# Designing a helical minibinder for MraZ

How does a small protein grip a surface that offers few large side chains to hold? The site considered here, on the transcriptional regulator MraZ from Opitutaceae, is rich in alanine and other small residues, with polar groups scattered among them. A binder has to fit closely against such a surface while paying the cost of pulling polar groups away from water.

The target sequence, which may be one domain of the protein: MTPQGTAVYSGEYRHALDDKNRLTIPSPWRTPAAIGVSFLAVPQHDDEGNRFIAVLTPAKVASIHAKSDQIPISNVKGRQALARFFSKSKDFSYDKQGRAAISPDHCEHAGITRDAVLVGSMDNFFIYSPETWARISKPEADDNSVLAQLGI

The starting binder, 81 residues in three helices: SKEIKEIRKLEYESAQLIEQIQRGINPEENLPKMKKLLKKLKKLIKEEGLEDSKYYQIYKYFEAEYEVLKEQYEEEQRRNQ

Predicted starting complex, target first:
């Protein structure tokens, strides 16, 4: 029997929140061992002010924690930026049915009322309102140049 | 504390090993290293009484990822014989 693969966060999925403010995590993004495990939901915005939620894996959180321990006390700008990044973050986990609750504060931040769009980013995923995702999901002419500058 | 920093260090090393194994970098060496690291991490978390913490949840996540990667490697070895 082939074991379940490691979760890779790719694709775009749309779900309505239920009456308990929960959405379904796409089945390709779930593993049995991750049921109840704390991911980190971080309210974010891009340079144009579009608001969304980043959901970070435990591996990403572990990496950020380790790097934060290496920031010198003298690097005040770096430490403050990290504090702002985590200041309104919350635990995010899914149950055995794949349901995960989004806090009311995060829904308000991202403009999520009934429907959410989950967008994979390989090692993380993002949660958008449908209106926000419609605004930003269109390809741009310089996308390939930008990706090449990132080494992709 | 000193103990928490050591746990964080071991969890970071676990994340790095998983990434290397996923890329196919020396899995025959890195899978045994990962196993030893996870044993050390579990022991330290339990000695510190941190089974109710996020550190134990992250440990369990890494243990599960290790088991998946080990099975994938062993399946590939069977197919290549």
């Amino acid at each position: 029997m082939t074991p379940q693969g490691t979760a890779v966060y790719s694709g775009e999925y749309r779900h309505a929140l239920d009456d308990k403010n929960r959405l379904t995590i796409p089945s390709p993004w779930r593993t049995p061992a991750a049921i109840g495990v704390s991911f980190l939901a971080v309210p974010q915005h891009d340079d144009e002010g579009n608001r969304f939620i980043a959901v970070l894996t435990p591996a990403k959180v572990a990496s950020i924690h380790a790097k934060s321990d290496q920031i010198p006390i003298s690097n005040v700008k770096g430490r403050q930026a990290l504090a702002r990044f985590f200041s309104k973050s919350k635990d995010f986990s899914y149950d055995k049915q794949g349901r995960a609750a989004i806090s009311p504060d995060h829904c308000e931040h991202a403009g999520i009322t009934r429907d959410a769009v989950l967008v994979g980013s390989m090692d993380n995923f993002f949660i958008y309102s449908p209106e926000t995702w419609a605004r930003i999901s269109k390809p741009e002419a310089d996308d390939n140049s930008v990706l090449a500058q990132l080494g992709i | 504390s000193k103990e928490i920093k050591e746990i964080r260090k071991l969890e970071y090393e676990s994340a790095q090993l998983i990434e290397q194994i996923q890329r196919g970098i020396n899995p025959e060496e890195n899978l045994p290293k990962m196993k030893k690291l996870l044993k050390k991490l579990k022991k330290l978390i339990k000695e510190e009484g941190l089974e109710d913490s996020k550190y134990y949840q992250i440990y369990k996540y890494f243990e599960a990822e290790y088991e998946v990667l080990k099975e994938q490697y062993e399946e590939e070895q069977r197919r290549n014989q």

Every structure and binding outcome described here is computed, and none is measured. The starting binder has no reliably predicted position on MraZ. Each variant is built from the current lead, meaning the best design so far, and compared with it. Mutations always refer to the binder.

1. What does V68Y do in helix 3? Prediction: It ranks worse than the starting design. Tyrosine puts a large aromatic ring in place of a compact valine, but neither version settles convincingly on the target, so no contact explains the result. Valine stays.

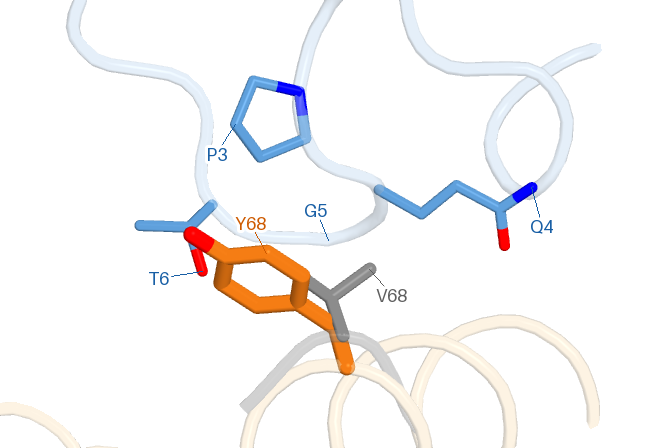
V68Y beside target P3, Q4, G5 and T6, with the old side chain in gray, the new one in orange and target residues in blue. Here and below, any dashes link polar atoms that lie close in one sampled model; the text goes by what most predictions agree on, which may be fewer bonds.

2. How does E11A in helix 1 fare? Prediction: Predicted binding is essentially unchanged. Alanine removes a negative charge and most of the side chain, and the binder's placement remains uncertain. The starting design is still the current lead.

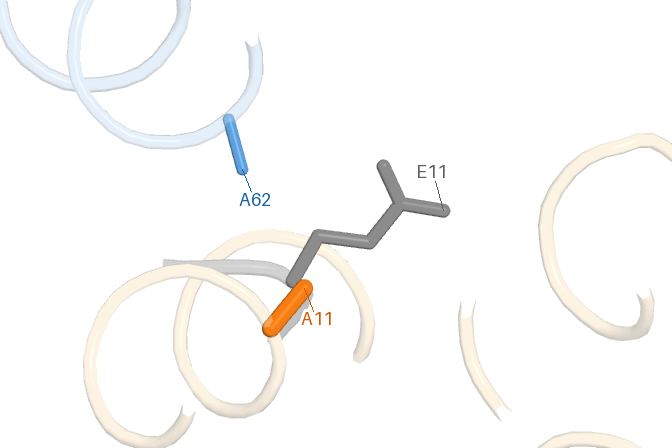
E11A beside target A62.

3. What happens with R8H+A15L+K54M? Prediction: This is a far better predicted binder, and it becomes the current lead. A defined interface appears where none could be assigned before. In helix 1, binder H8 lies against target H65 and D69 and hydrogen bonds to D69, while binder L15 meets target A59. In helix 3, binder M54 rests on target L40 and V61. Nonpolar packing alongside a directional polar bond plausibly fixes the orientation, though no single mutation can take the credit.

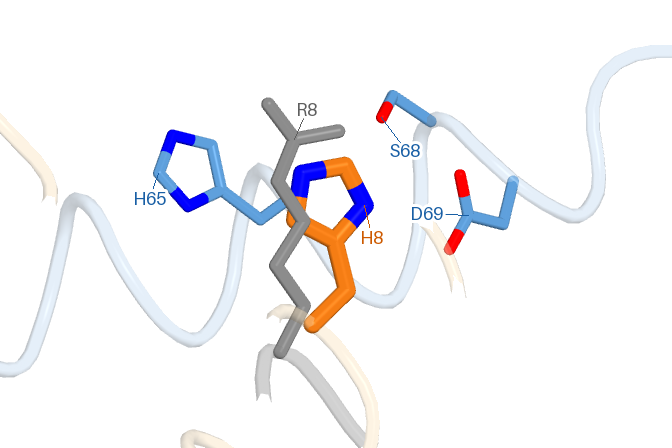
R8H with target H65, S68 and D69.

4. What follows from M54H+Y61I+V68M? Prediction: The set is predicted to weaken binding greatly and is dropped. In the current lead, binder M54 contacts target L40 and V61, binder Y61 covers target A34, V37 and P58, and binder V68 grazes target A33. The variant has no dependable placement. A more polar residue at 54 or the loss of the broad ring at 61 could be responsible, but the effects cannot be separated.

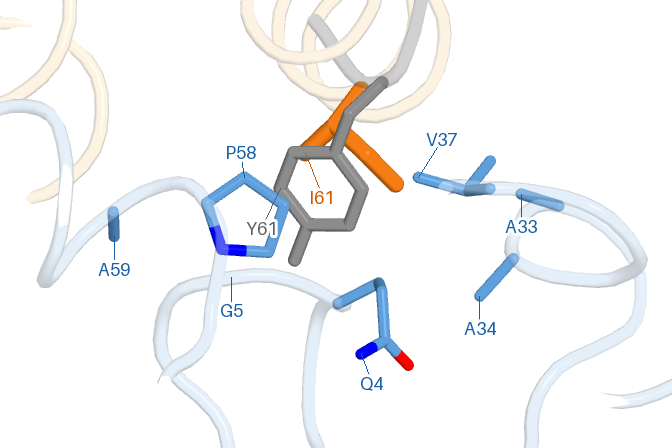
Y61I among target residues including A33, A34, V37 and P58.

5. How does Y12N+L15M+E65D+Q72H compare? Prediction: It ranks far worse, so the current lead stands. Binder Y12, L15 and E65 sit against target A66, A59 and A33 respectively, while binder Q72 has no lasting partner. After mutation, no clear binding arrangement remains. The shorter side chains at 12 and 65 may fail to reach alanines, which barely project from the target's surface.

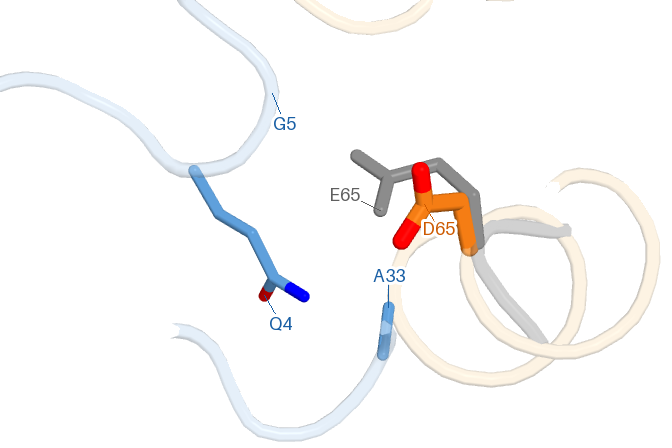
E65D near target Q4, G5 and A33, with the variant overlaid on the earlier design's pose.

6. What about V68I alone? Prediction: It is expected to help, and it is carried forward. Where valine only brushes target A33, isoleucine packs against it, and binder M54 gains contacts with target S38 and F39. One extra carbon seems to close a small gap while keeping valine's branched shape, without the bulk of the tyrosine tried earlier.

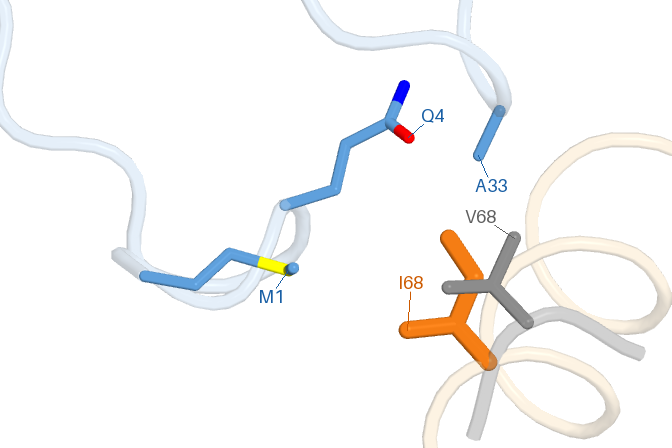
V68I with target M1, Q4 and A33.

7. Where does L15F+Q22S+I58L rank? Prediction: Predicted binding is sharply reduced, and the set is discarded. Beforehand, binder L15 touches target A59 and S63, binder Q22 meets target P3, and binder I58 nestles against target P58, V61 and A62. Afterward, the binder cannot be placed reliably. Positions 15 and 58 both stay hydrophobic, which hints that shape matters there, although the shortening at 22 may contribute.

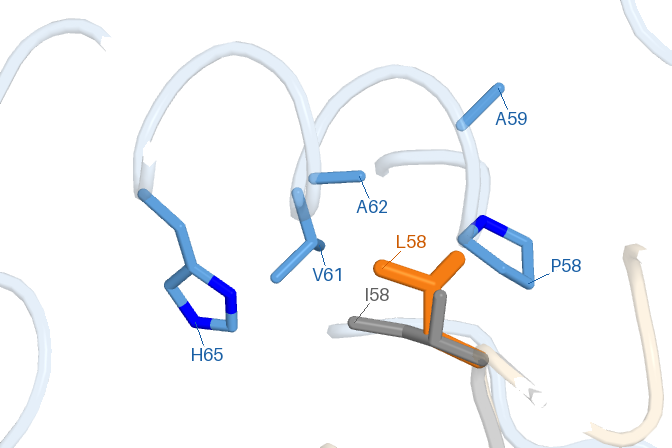
I58L near target P58, V61 and A62, with the variant overlaid on the earlier design's pose.

8. What is the effect of Y55E? Prediction: It is predicted to strengthen binding and joins the current lead. Both tyrosine and glutamate contact target H65, but a carboxylate may be the better electrostatic partner for histidine. The interface also shifts: binder K5, Y12 and M54 gain contacts with target D69, S63 and H65 respectively. Binder E11 loses its packing against target A62 and its hydrogen bond to H65, and binder L15 leaves target A59.

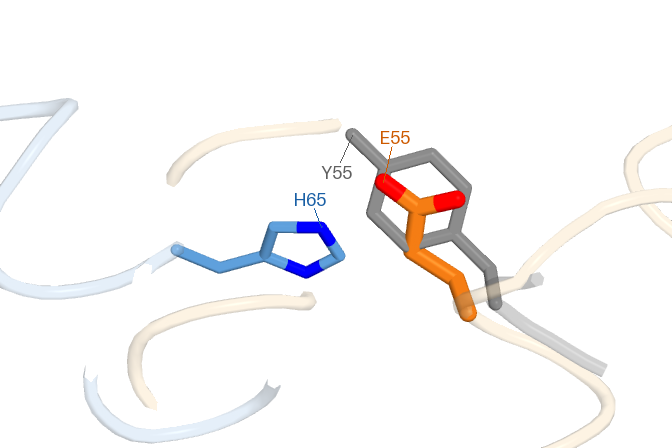
Y55E beside target H65.

9. What comes of Q22E+Q57S+I68L+Q72N? Prediction: This is a poorer predicted binder and is not kept. Binder E22 turns a glancing contact with target T6 into a hydrogen bond, and binder S57 bonds to target S38, as the glutamine does. However, binder L68 loses isoleucine's packing against target Q4 and A33, and binder N72 loses a faint touch on Q4. Among other shifts, binder Y61 trades target A33 for V37. The added hydrogen bonding apparently does not make up for looser packing around target A33.

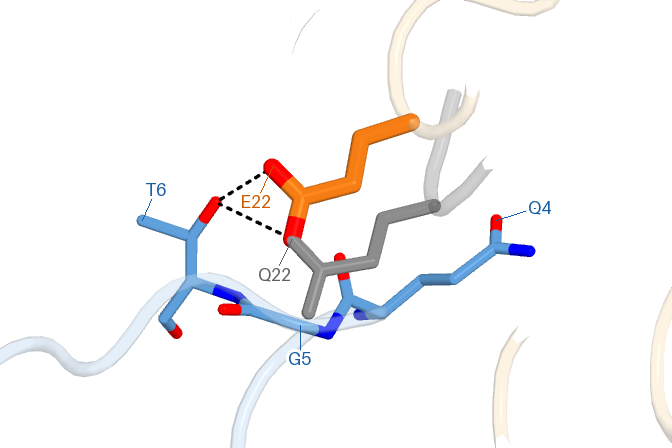
Q22E with target Q4, G5 and T6.

10. How does the binder respond to E11A+I68K+L69V+Q72E? Prediction: The combination is expected to hurt badly and is set aside. Of these residues, only binder I68 makes firm contact in the current lead, with target Q4 and A33. The variant has no well-defined position. Placing charged lysine against an alanine methyl group is a plausible cause, though it is not tested alone.

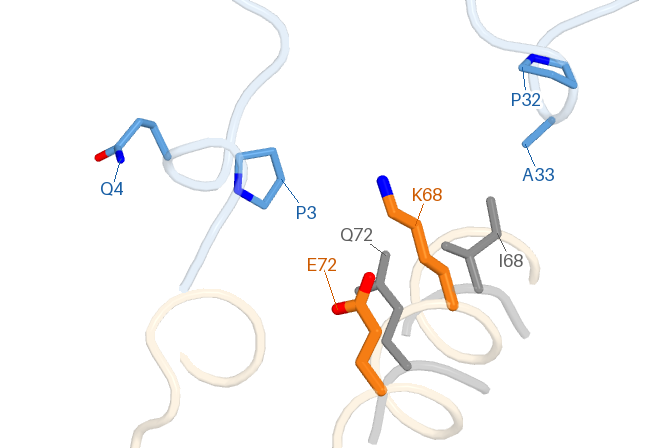
I68K and Q72E with target P3, Q4, P32 and A33.

11. What does E11L do by itself? Prediction: It ranks far worse, and glutamate stays. Binder E11 only skims target A62 and H65, yet with leucine there the complex is no longer predicted with confidence. Such light contacts do not explain so large an effect. Leucine's branched bulk may simply fit poorly here.

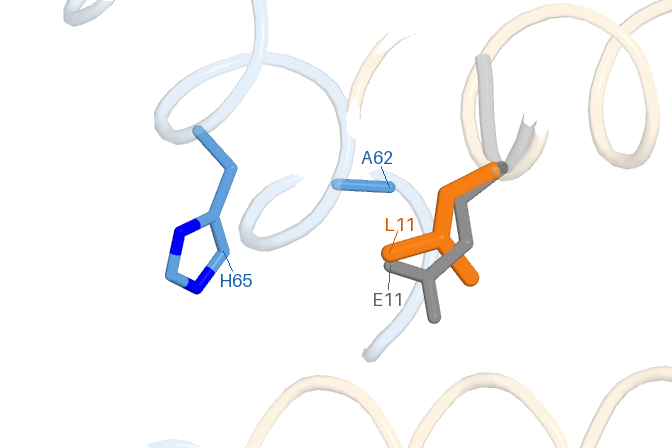
E11L beside target A62 and H65.

12. And E11A+Q22K+M34L+E63D? Prediction: Predicted binding is improved, and all four mutations enter the current lead. Binder A11 keeps only a light touch on target A62, and binder K22 only one on target T6. Binder positions 34 and 63 have no persistent target contact before or after. Binder L15 regains target A59, while binder E65 and I68 lose packing against target G5 and Q4 respectively. A small residue at 11 might let helix 1 settle, but the contacts offer no clear explanation.

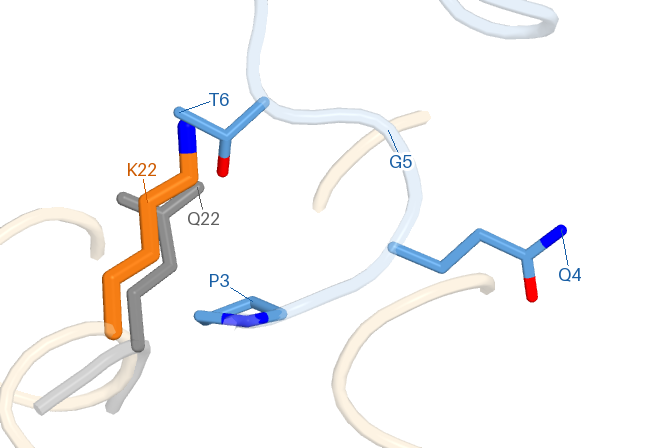
Q22K with target P3, Q4, G5 and T6.

13. What changes with P32K+F62L+A64G? Prediction: The variant ranks worse and is left behind. The ring of binder F62 reaches target A59 and A62, whereas leucine makes no steady contact. Binder A64 packs against target A33, which glycine only grazes, and binder position 32 stays off the interface. Lost nonpolar contact is a likely cause, and glycine may also loosen helix 3.

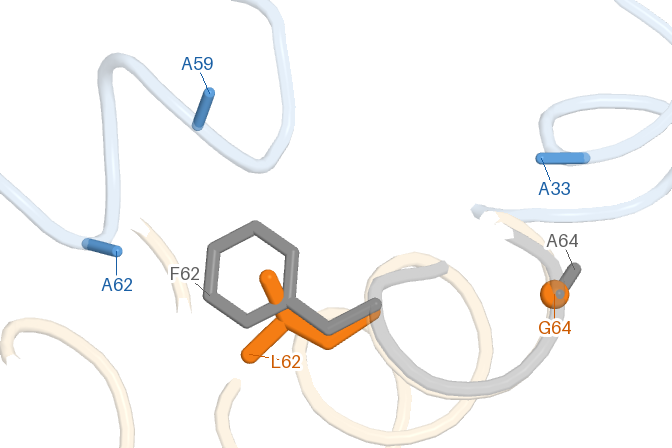
F62L and A64G with target A33, A59 and A62.

14. What is the outcome of Y56F? Prediction: It ranks about the same, so tyrosine is retained. Neither ring engages the target consistently, which suggests that the hydroxyl group has little role at the interface.

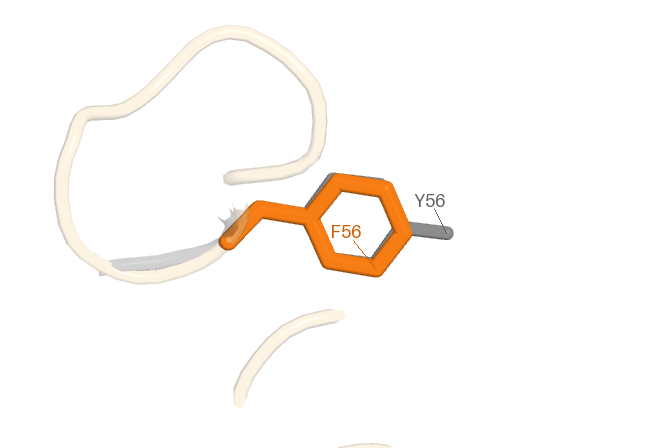
Y56F, with no target residue close enough to be drawn.

15. How does H8R+K22Q+M54Q+I58D perform? Prediction: It is a much poorer predicted binder, and the current lead holds. Before mutation, binder H8 hydrogen bonds to target D69, binder K22 brushes target T6, and binder M54 and I58 together cover target P58, V61 and their neighbors. The variant finds no convincing fit. Burying aspartate against that nonpolar patch is probably costly, and the changes at 8 and 54 may add to the cost.

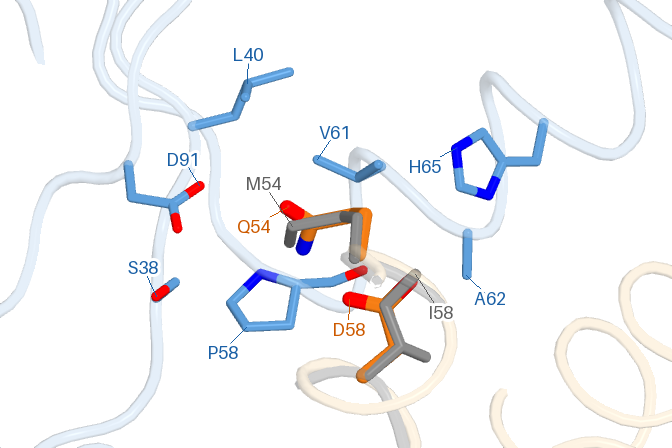
M54Q and I58D near target S38, P58, V61, A62 and H65, with the variant overlaid on the earlier design's pose.

16. What results from K5S+F62L+E65Q+L69F? Prediction: These mutations are predicted to weaken binding greatly, and none is kept. In the current lead, binder K5 lies against target D69 and binder F62 against target A59 and A62. Binder E65 skims target G5 and A33, and binder L69 has no regular partner. The variant's placement is uncertain, perhaps because it gives up both a favorable charge pairing and the aromatic ring at 62.

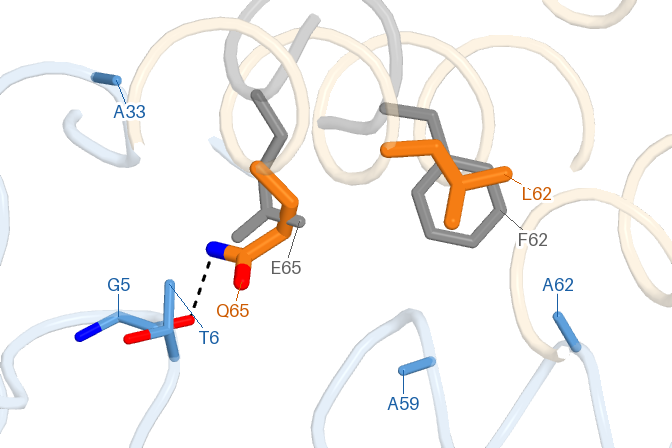
E65Q and F62L with target G5, T6, A33, A59 and A62.

The best design overall is variant 12, which carries R8H+E11A+A15L+Q22K+M34L+K54M+Y55E+E63D+V68I. It ranks far better than the start and has a confidently predicted interface.

Its sequence: SKEIKEIHKLAYESLQLIEQIKRGINPEENLPKLKKLLKKLKKLIKEEGLEDSMEYQIYKYFDAEYEILKEQYEEEQRRNQ

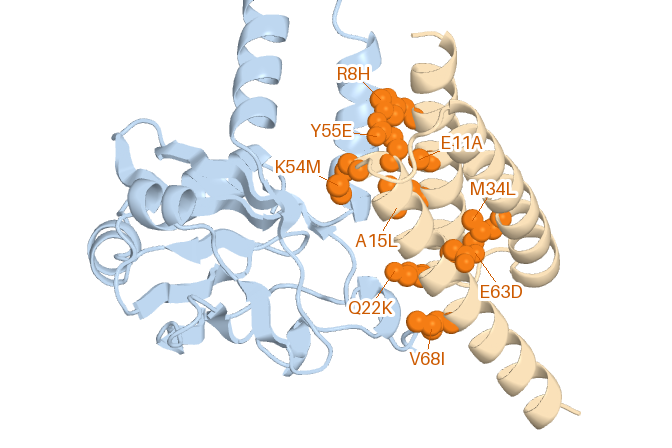
The final complex, with the target in pale blue, the binder in pale orange and side chains that differ from the start as orange spheres.

For this target, the predictions favor a closely fitted nonpolar face on binder helix 3. Binder M54 and I58 cover the patch around target P58 and V61. Aromatic rings reach the small residues nearby, with binder Y61 over target A33, A34, V37 and P58, and binder F62 over target A59 and A62. Binder A64 and I68 meet target A33, while Y12 and L15 from helix 1 extend the packing to target S63, A66 and A59.

Polar target residues are matched with polar partners: binder H8 and K5 at target D69, binder E55 at target H65, and binder Q57 at the backbone of target S38. Isoleucine at 68 and glutamate at 55 have the most direct support, since each improves predicted binding alone. Most other preferences are inferred from grouped mutations.

The predictions argue against leucine at binder position 11, where alanine is tolerated. Less directly, they disfavor polar or charged residues at 54, 58 and 68, and the removal of rings at 12, 61 and 62. Even an isoleucine-to-leucine swap deserves caution, because this surface appears to reward the shape of a side chain as well as its hydrophobicity.